Biochemist: The binder covers a patch of loops toward the N-terminal end of the target, a bacterial serine O-acetyltransferase.

The target sequence is: MTSIDVPTRTVIGPRLVVRHGFGLVVHADAVIGADVVLRQGVTVGALVGSHGAPRIGDRTEVGSGSQLIGAITIGEDVKIGAGAVVVRDIPAGRTAVGNPARLLGDAA

The starting binder, a nanobody, is: QVQLVESGGGLVQAGGSLRLSCAASGFTDDDYAMYWYRQAPGKEREWVAAIGSDGIPKEYADSVKGRFTISRDNAKNTVYLQMNSLKPEDTAVYYCYVRYSRNYWGQGTQVTVSA

Structure prediction before any mutation:
């Protein structure tokens, strides 16, 4: 079993779920909320030449192979589609897909 | 051997203050985040606050934000929780937690807030 490759200094909320930790890269300055799911091949990283790393809100699920890059805020209850490249903030409750990621539009 | 030892708990009236300490020993460096959790009778253990290895970031559960302050002194390998404006709902055993080579928990310190 491969150990989780999240730096010990990274602030993470309770009950983080990491599915198949291969290829998971998490920046030391990232902040991960409670009940977050990170799947294999996810990168949570800084943008070259910039300060800061992503903040991931509670109960957000990050699909396999996604990249969350820069000083961005991912809200609570967000779903990030597999392979998405997220370089902007994602509002709470939304789903983002694609490269570059865009919000799926749903009417309540 | 890794140890986390909490202290500073006690009985206090609502509106009062307490300062909790957690002394860490046996770690080979100080490059880890430190956390406070609490568990009230009959409830699940819940996260309270977290602090990064160099004192930032500081993160708080909504229920304590504005009332509790986490800090750390790496020279003493100690994390603190300053608890102000205490409420009966804050009554719990408070635990220090570190994720490092494995999950480490302290034995806890009881905080009781009377009406």
């Amino acid at each position: 079993m491969t150990s989780i490759d999240v730096p010990t200094r990274t602030v993470i909320g309770p009950r983080l779920v990491v599915r198949h930790g291969f290829g998971l890269v998490v920046h030391a300055d990232a902040v991960i909320g409670a009940d977050v799911v990170l799947r294999q091949g996810v990168t949570v990283g800084a943008l070259v030449g910039s300060h800061g790393a992503p903040r991931i809100g509670d109960r957000t699920e990050v699909g396999s192979g996604s990249q969350l890059i820069g000083a961005i805020t991912i809200g609570e209850d967000v779903k990030i589609g597999a392979g998405a490249v997220v370089v902007r903030d994602i509002p709470a409750g939304r789903t983002a897909v694609g490269n570059p990621a865009r919000l799926l539009g749903d009417a309540a | 051997q890794v140890q986390l030892v909490e202290s500073g708990g006690g009985l206090v009236q609502a509106g009062g203050s307490l300062r909790l300490s957690c002394a860490a020993s046996g770690f080979t460096d100080d490059d880890y985040a430190m956390y406070w959790y609490r568990q009230a009778p009959g409830k699940e253990r819940e996260w309270v606050a977290a602090i990064g290895s160099d004192g930032i970031p500081k993160e708080y559960a909504d229920s304590v934000k504005g009332r509790f302050t986490i800090s750390r002194d790496n020279a003493k390998n100690t994390v603190y929780l300053q608890m102000n404006s205490l409420k009966p709902e804050d009554t719990a055993v408070y635990y220090c937690y570190v994720r490092y080579s494995r999950n480490y928990w302290g034995q806890g310190t009881q905080v009781t807030v009377s009406a």

With each chain numbered sequentially, how do they meet?

Structural biologist: Nothing here rests on binding measurements; every structure and outcome is computed. The binder's CDR1 and CDR3 lie along target residues V6 to I12. Its framework W47 rests on target P14, and its CDR2 reaches target V11, V31 and R55.

Biochemist: How would you describe the impact of D31E/Y32F, in CDR1, on binding?

Structural biologist: Positive, most likely, and this design becomes the current lead. Binder E31 keeps the backbone hydrogen bond to target T8 and adds a salt bridge with target R9, perhaps through its longer reach. F32 sits against T8 as the tyrosine did, and binder S53 gains a hydrogen bond to R9. Neither change can be credited alone.

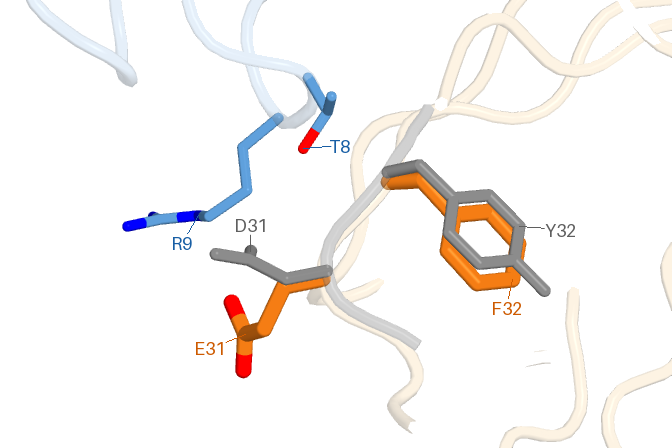
D31E/Y32F beside target T8 and R9, with old side chains gray, new ones orange and target residues blue. Dashes in these pictures mark polar contacts in a single prediction; the text follows the consensus of the predictions, so the two can differ.

Biochemist: Does G52K, in CDR2, disrupt the binder's association with the target?

Structural biologist: Yes, association is predicted to be severely disrupted, so the glycine stays. It only grazes target V11, and with lysine no reliable binding pose emerges. There may be no room for a long, charged side chain.

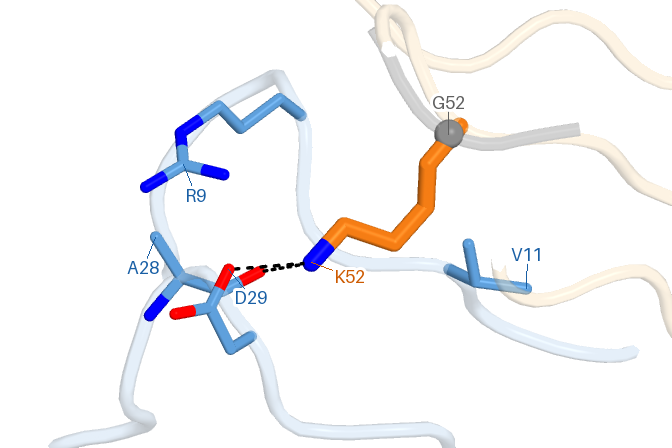
G52K with target R9, V11, A28 and D29.

Biochemist: True or false: with P57M/R99I, the binder no longer binds as well as the current lead.

Structural biologist: True, it is predicted to bind far less well, and both changes are dropped. Binder P57, in CDR2, rests on target V11 and V31. R99, in CDR3, hydrogen-bonds to the backbone of target V6, P7 and T10 and leans on I12. Isoleucine's side chain cannot make such bonds, but with two changes and no dependable pose, the blame is uncertain.

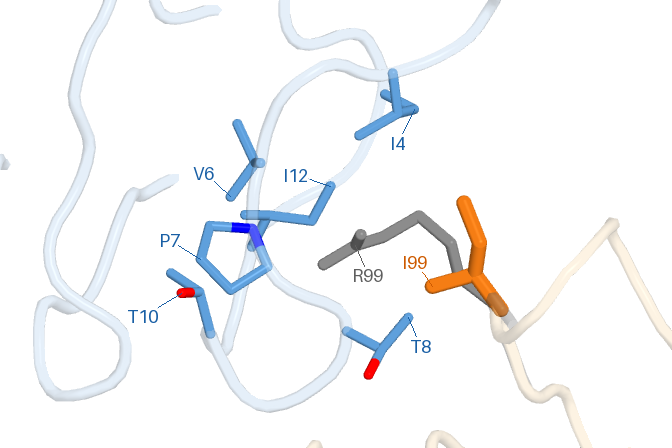
R99I, overlaid on the lead's pose, with target V6, P7, T10 and I12.

Biochemist: Should I expect A33S, in CDR1, to boost binding?

Structural biologist: No, expect a steep decline, so alanine is kept. It pairs backbone to backbone with target T8 and nestles against V11, whereas the serine design finds no convincing placement. A hydroxyl may be costly to bury beside that valine.

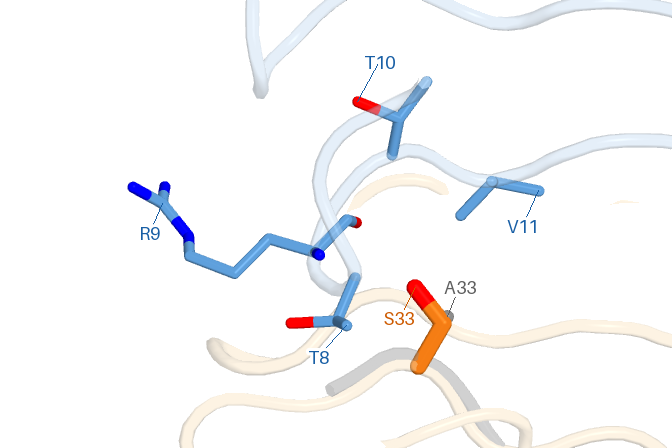
A33S, overlaid on the lead's pose, with target T8 to V11.

Biochemist: What impact does F32Y/P57A have on binding?

Structural biologist: Negligible, most likely, and the lead stands. Binder Y32 only brushes target T8 and R9, and A57 loosens the contact with target V11 and V31. Binder R99 slips off target I12, while binder D62 nears the like-charged target D58. Either these contacts matter little or the two changes offset each other.

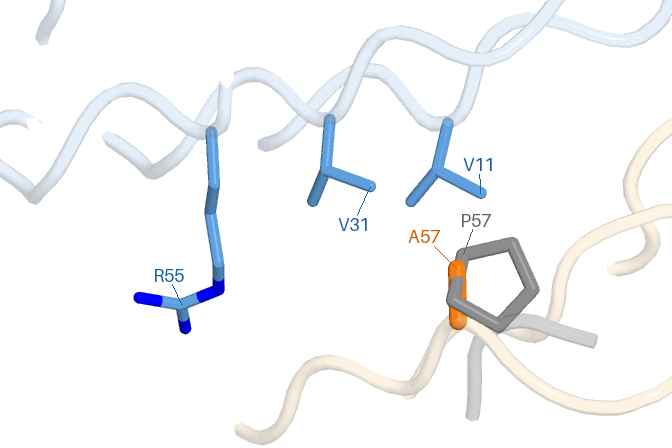
P57A with target V11, V31 and R55.

Biochemist: Does R99K disrupt association?

Structural biologist: Yes, heavily, in the prediction, so arginine remains. Lysine keeps the positive charge, yet gives no trustworthy pose. Its single amino group probably cannot replace a broad guanidinium bonding to three target residues.

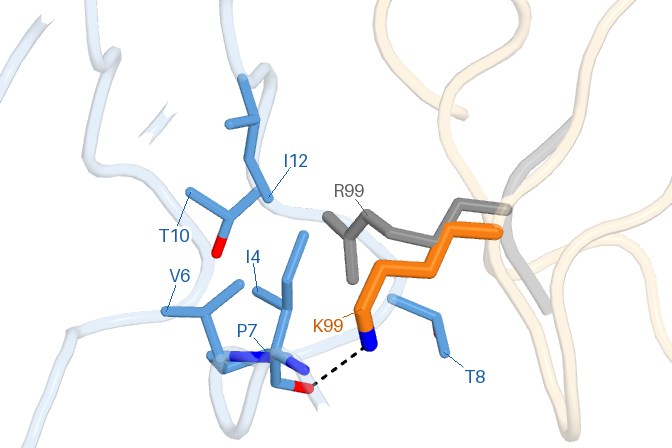
R99K with target V6, P7, T10 and I12.

Biochemist: True or false: R99L binds less well than the current lead.

Structural biologist: True, modelled binding is far poorer, and it is set aside. Leucine might suit target I12, but its side chain offers nothing to the target backbone, and no clear pose forms.

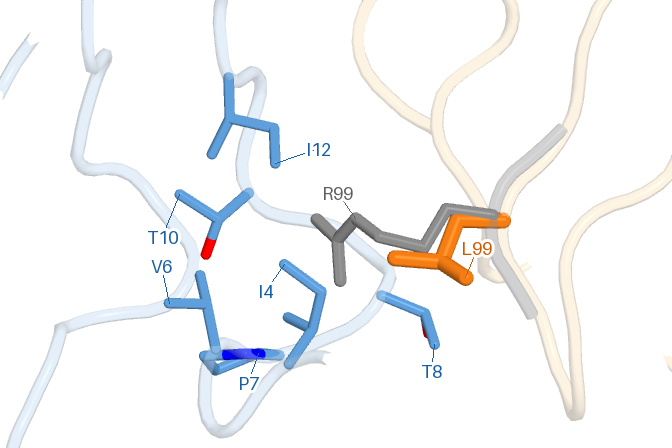
R99L, overlaid on the lead's pose, with target V6, P7, T10 and I12.

Biochemist: Should I expect a boost from R99S?

Structural biologist: No, expect a large drop, again without a credible pose, so R99 stays. Serine can donate a hydrogen bond but is presumably too short. The site seems to need both arginine's reach and its multiple donors.

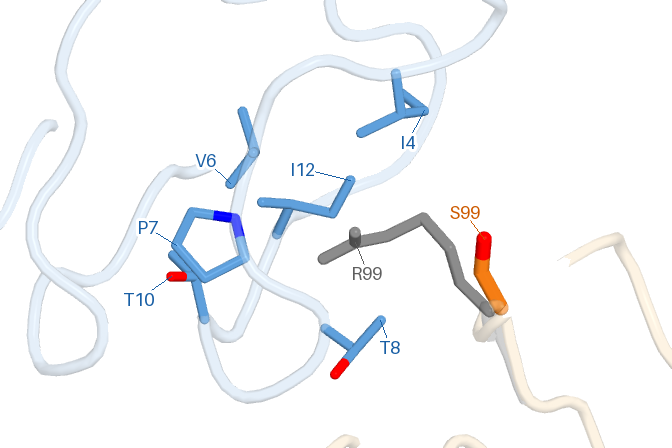
R99S, overlaid on the lead's pose, with target V6, P7, T10 and I12.

Biochemist: How would you describe the impact of F32E/S53Q?

Structural biologist: Strongly negative, most likely, and neither is kept. The binder trades the ring against target T8 for a charge, and the CDR2 serine bonded to target R9 for something longer. Either could be why it has no well-defined position on the target.

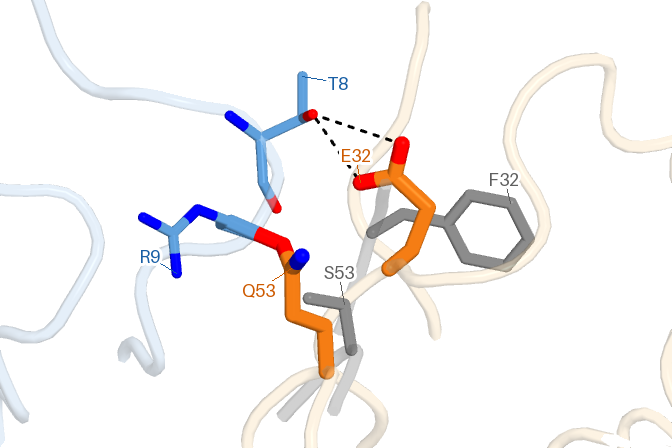
F32E/S53Q with target T8 and R9.

Biochemist: Does E59L, in CDR2, disrupt association?

Structural biologist: No, association is predicted to be promoted, making this the current lead. Glutamate lay against target V31 and formed a salt bridge with target R55. Leucine gives up that bridge but covers both V11 and V31, while binder R99 loses touch with target I12. Burying two valines is apparently worth more than an ion pair that water may weaken.

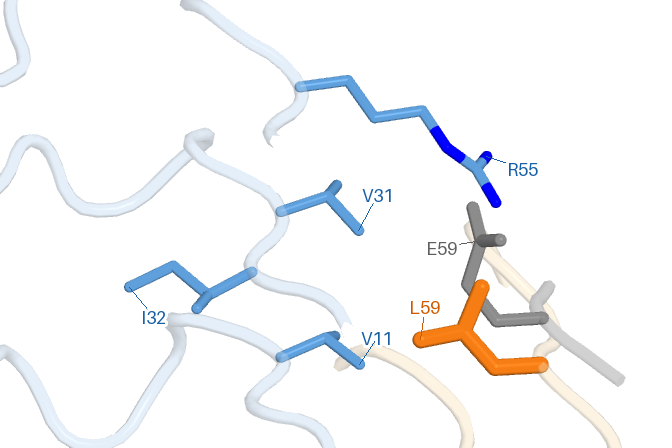
E59L with target V11, V31, I32 and R55.

Biochemist: True or false: with A33L/P57V, the binder falls short of the current lead.

Structural biologist: True, predicted binding is much weaker, and the pair is discarded. Both binder positions contact target V11, but the new design has no reliable pose. Leucine may crowd the backbone pairing with target T8, though the valine could also contribute.

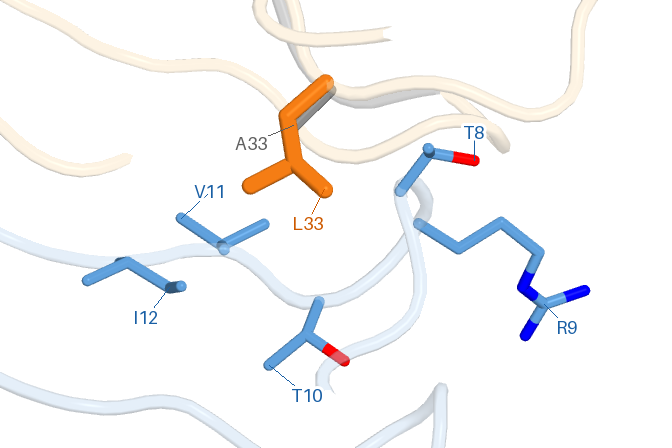
A33L, overlaid on the lead's pose, with target T8 to I12.

Biochemist: Should I expect I56V, in CDR2, to boost binding?

Structural biologist: No, expect essentially no difference, and the lead is unchanged. Neither side chain makes lasting contact with the target.

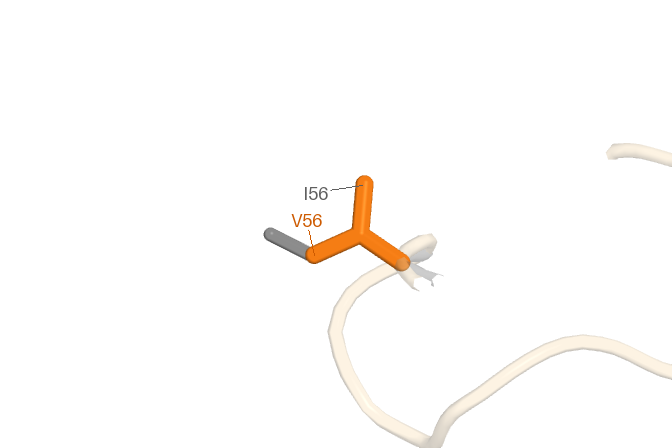
I56V, with no target residue near enough to draw.

Biochemist: What is the impact of L59Y?

Structural biologist: Very negative, most likely, so leucine stays. Tyrosine still lies against target V11 and V31, so the contacts don't explain the loss. A larger, rigid ring with a hydroxyl may simply fit less comfortably.

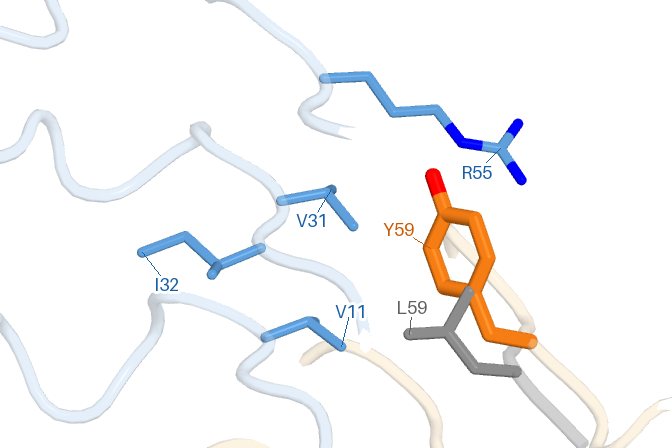
L59Y with target V11, V31, I32 and R55.

Biochemist: Does P57G disrupt association?

Structural biologist: No, modelled association improves, and this becomes the current lead. Glycine hardly reaches target V11 and V31, where proline packed. However, binder K58 gains a backbone hydrogen bond to target R55, and L59 extends onto target G33. A more flexible CDR2 may settle better, even though binder D54 approaches the like-charged target D29.

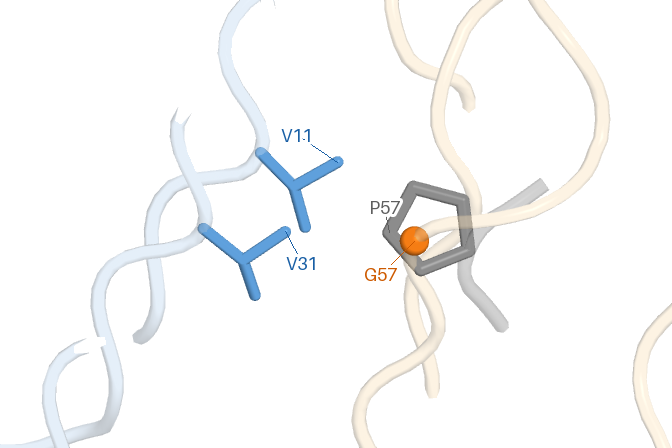
P57G with target V11 and V31.

Biochemist: True or false: N103D, in CDR3, binds less well than the current lead.

Structural biologist: False; it is predicted to bind about as well, and is not adopted. Neither asparagine nor aspartate consistently touches the target.

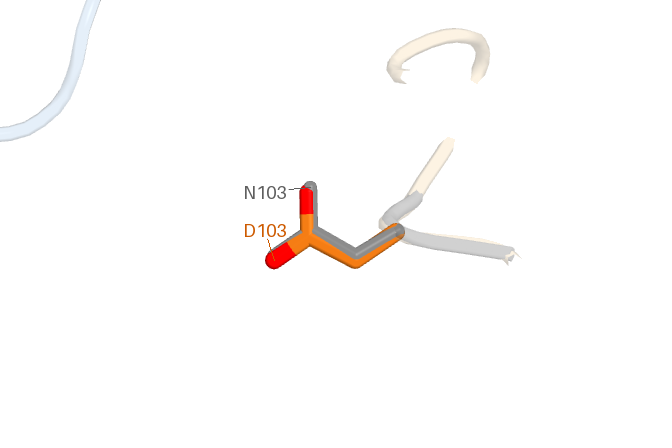
N103D, with no target residue in range.

Biochemist: Should I expect E31D/F32M to boost binding?

Structural biologist: No, expect a decline, so E31 and F32 stay. Binder D31 still forms the salt bridge with target R9, and M32 still meets target T8. But the backbone hydrogen bond from position 31 to T8 goes, as does binder R99's bond to target T10. Those losses may explain it, though I cannot say which change causes them.

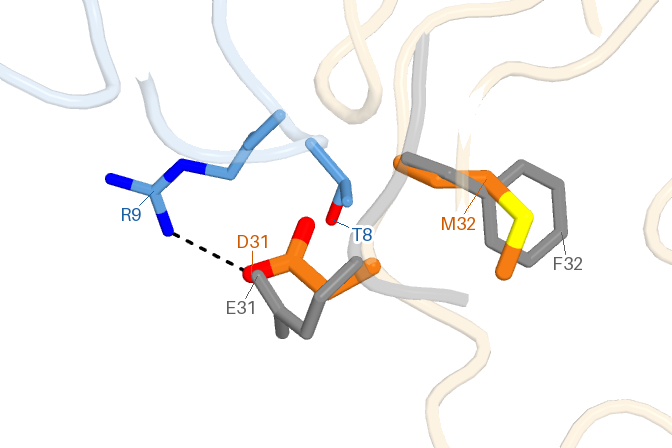
E31D/F32M with target T8 and R9.

Biochemist: How would you describe the impact of D30N/I56V?

Structural biologist: Negligible, most likely, and the lead holds. Binder position 30, in CDR1, makes no persistent target contact with either residue, and nor does position 56.

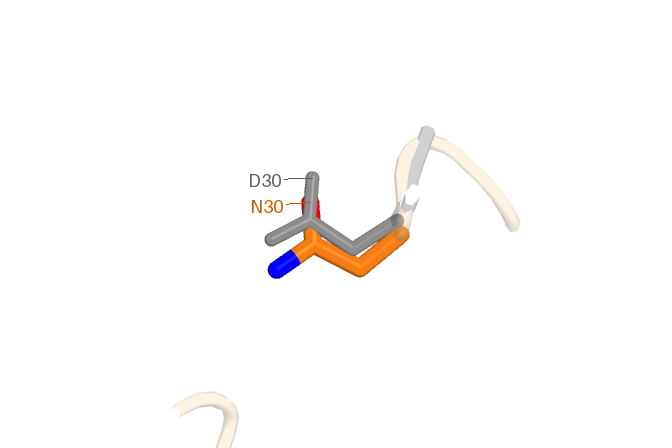
D30N, with no target residue close enough to show.

Biochemist: Which design comes out best overall?

Structural biologist: The one carrying D31E/Y32F/P57G/E59L. It is predicted to bind far better than the start, with moderate confidence in the modelled interface.

Its sequence is: QVQLVESGGGLVQAGGSLRLSCAASGFTDDEFAMYWYRQAPGKEREWVAAIGSDGIGKLYADSVKGRFTISRDNAKNTVYLQMNSLKPEDTAVYYCYVRYSRNYWGQGTQVTVSA

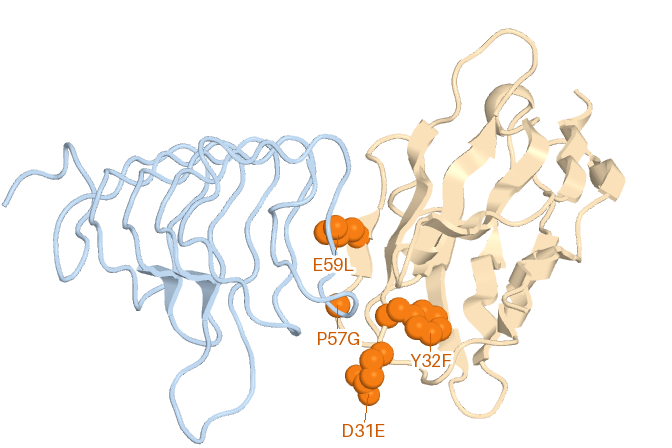
The whole final complex, with the target pale blue, the binder pale orange and side chains that differ from the start as orange spheres.

Biochemist: So what does this target want from a binder?

Structural biologist: The predictions favor hydrogen bonds to its exposed backbone: binder R99 to target V6, P7 and T10, Y35 to T10 and I12, and the main chain at 31 and 33 to T8. Around these, they favor glutamate at binder position 31 for target R9, an aromatic ring at 32 against T8, and alanine at 33 beside V11. Binder Y35, W47 and Y100 also contact the target, but their importance is untested.

In CDR2, they favor glycine at 52 and 57, and leucine at 59 over target V11, V31 and G33. They argue against replacing binder R99, even with lysine, and against serine at 33, lysine at 52 or tyrosine at 59. Conservative changes at 30, 56 and 103, which lack steady target contacts, are expected to achieve little.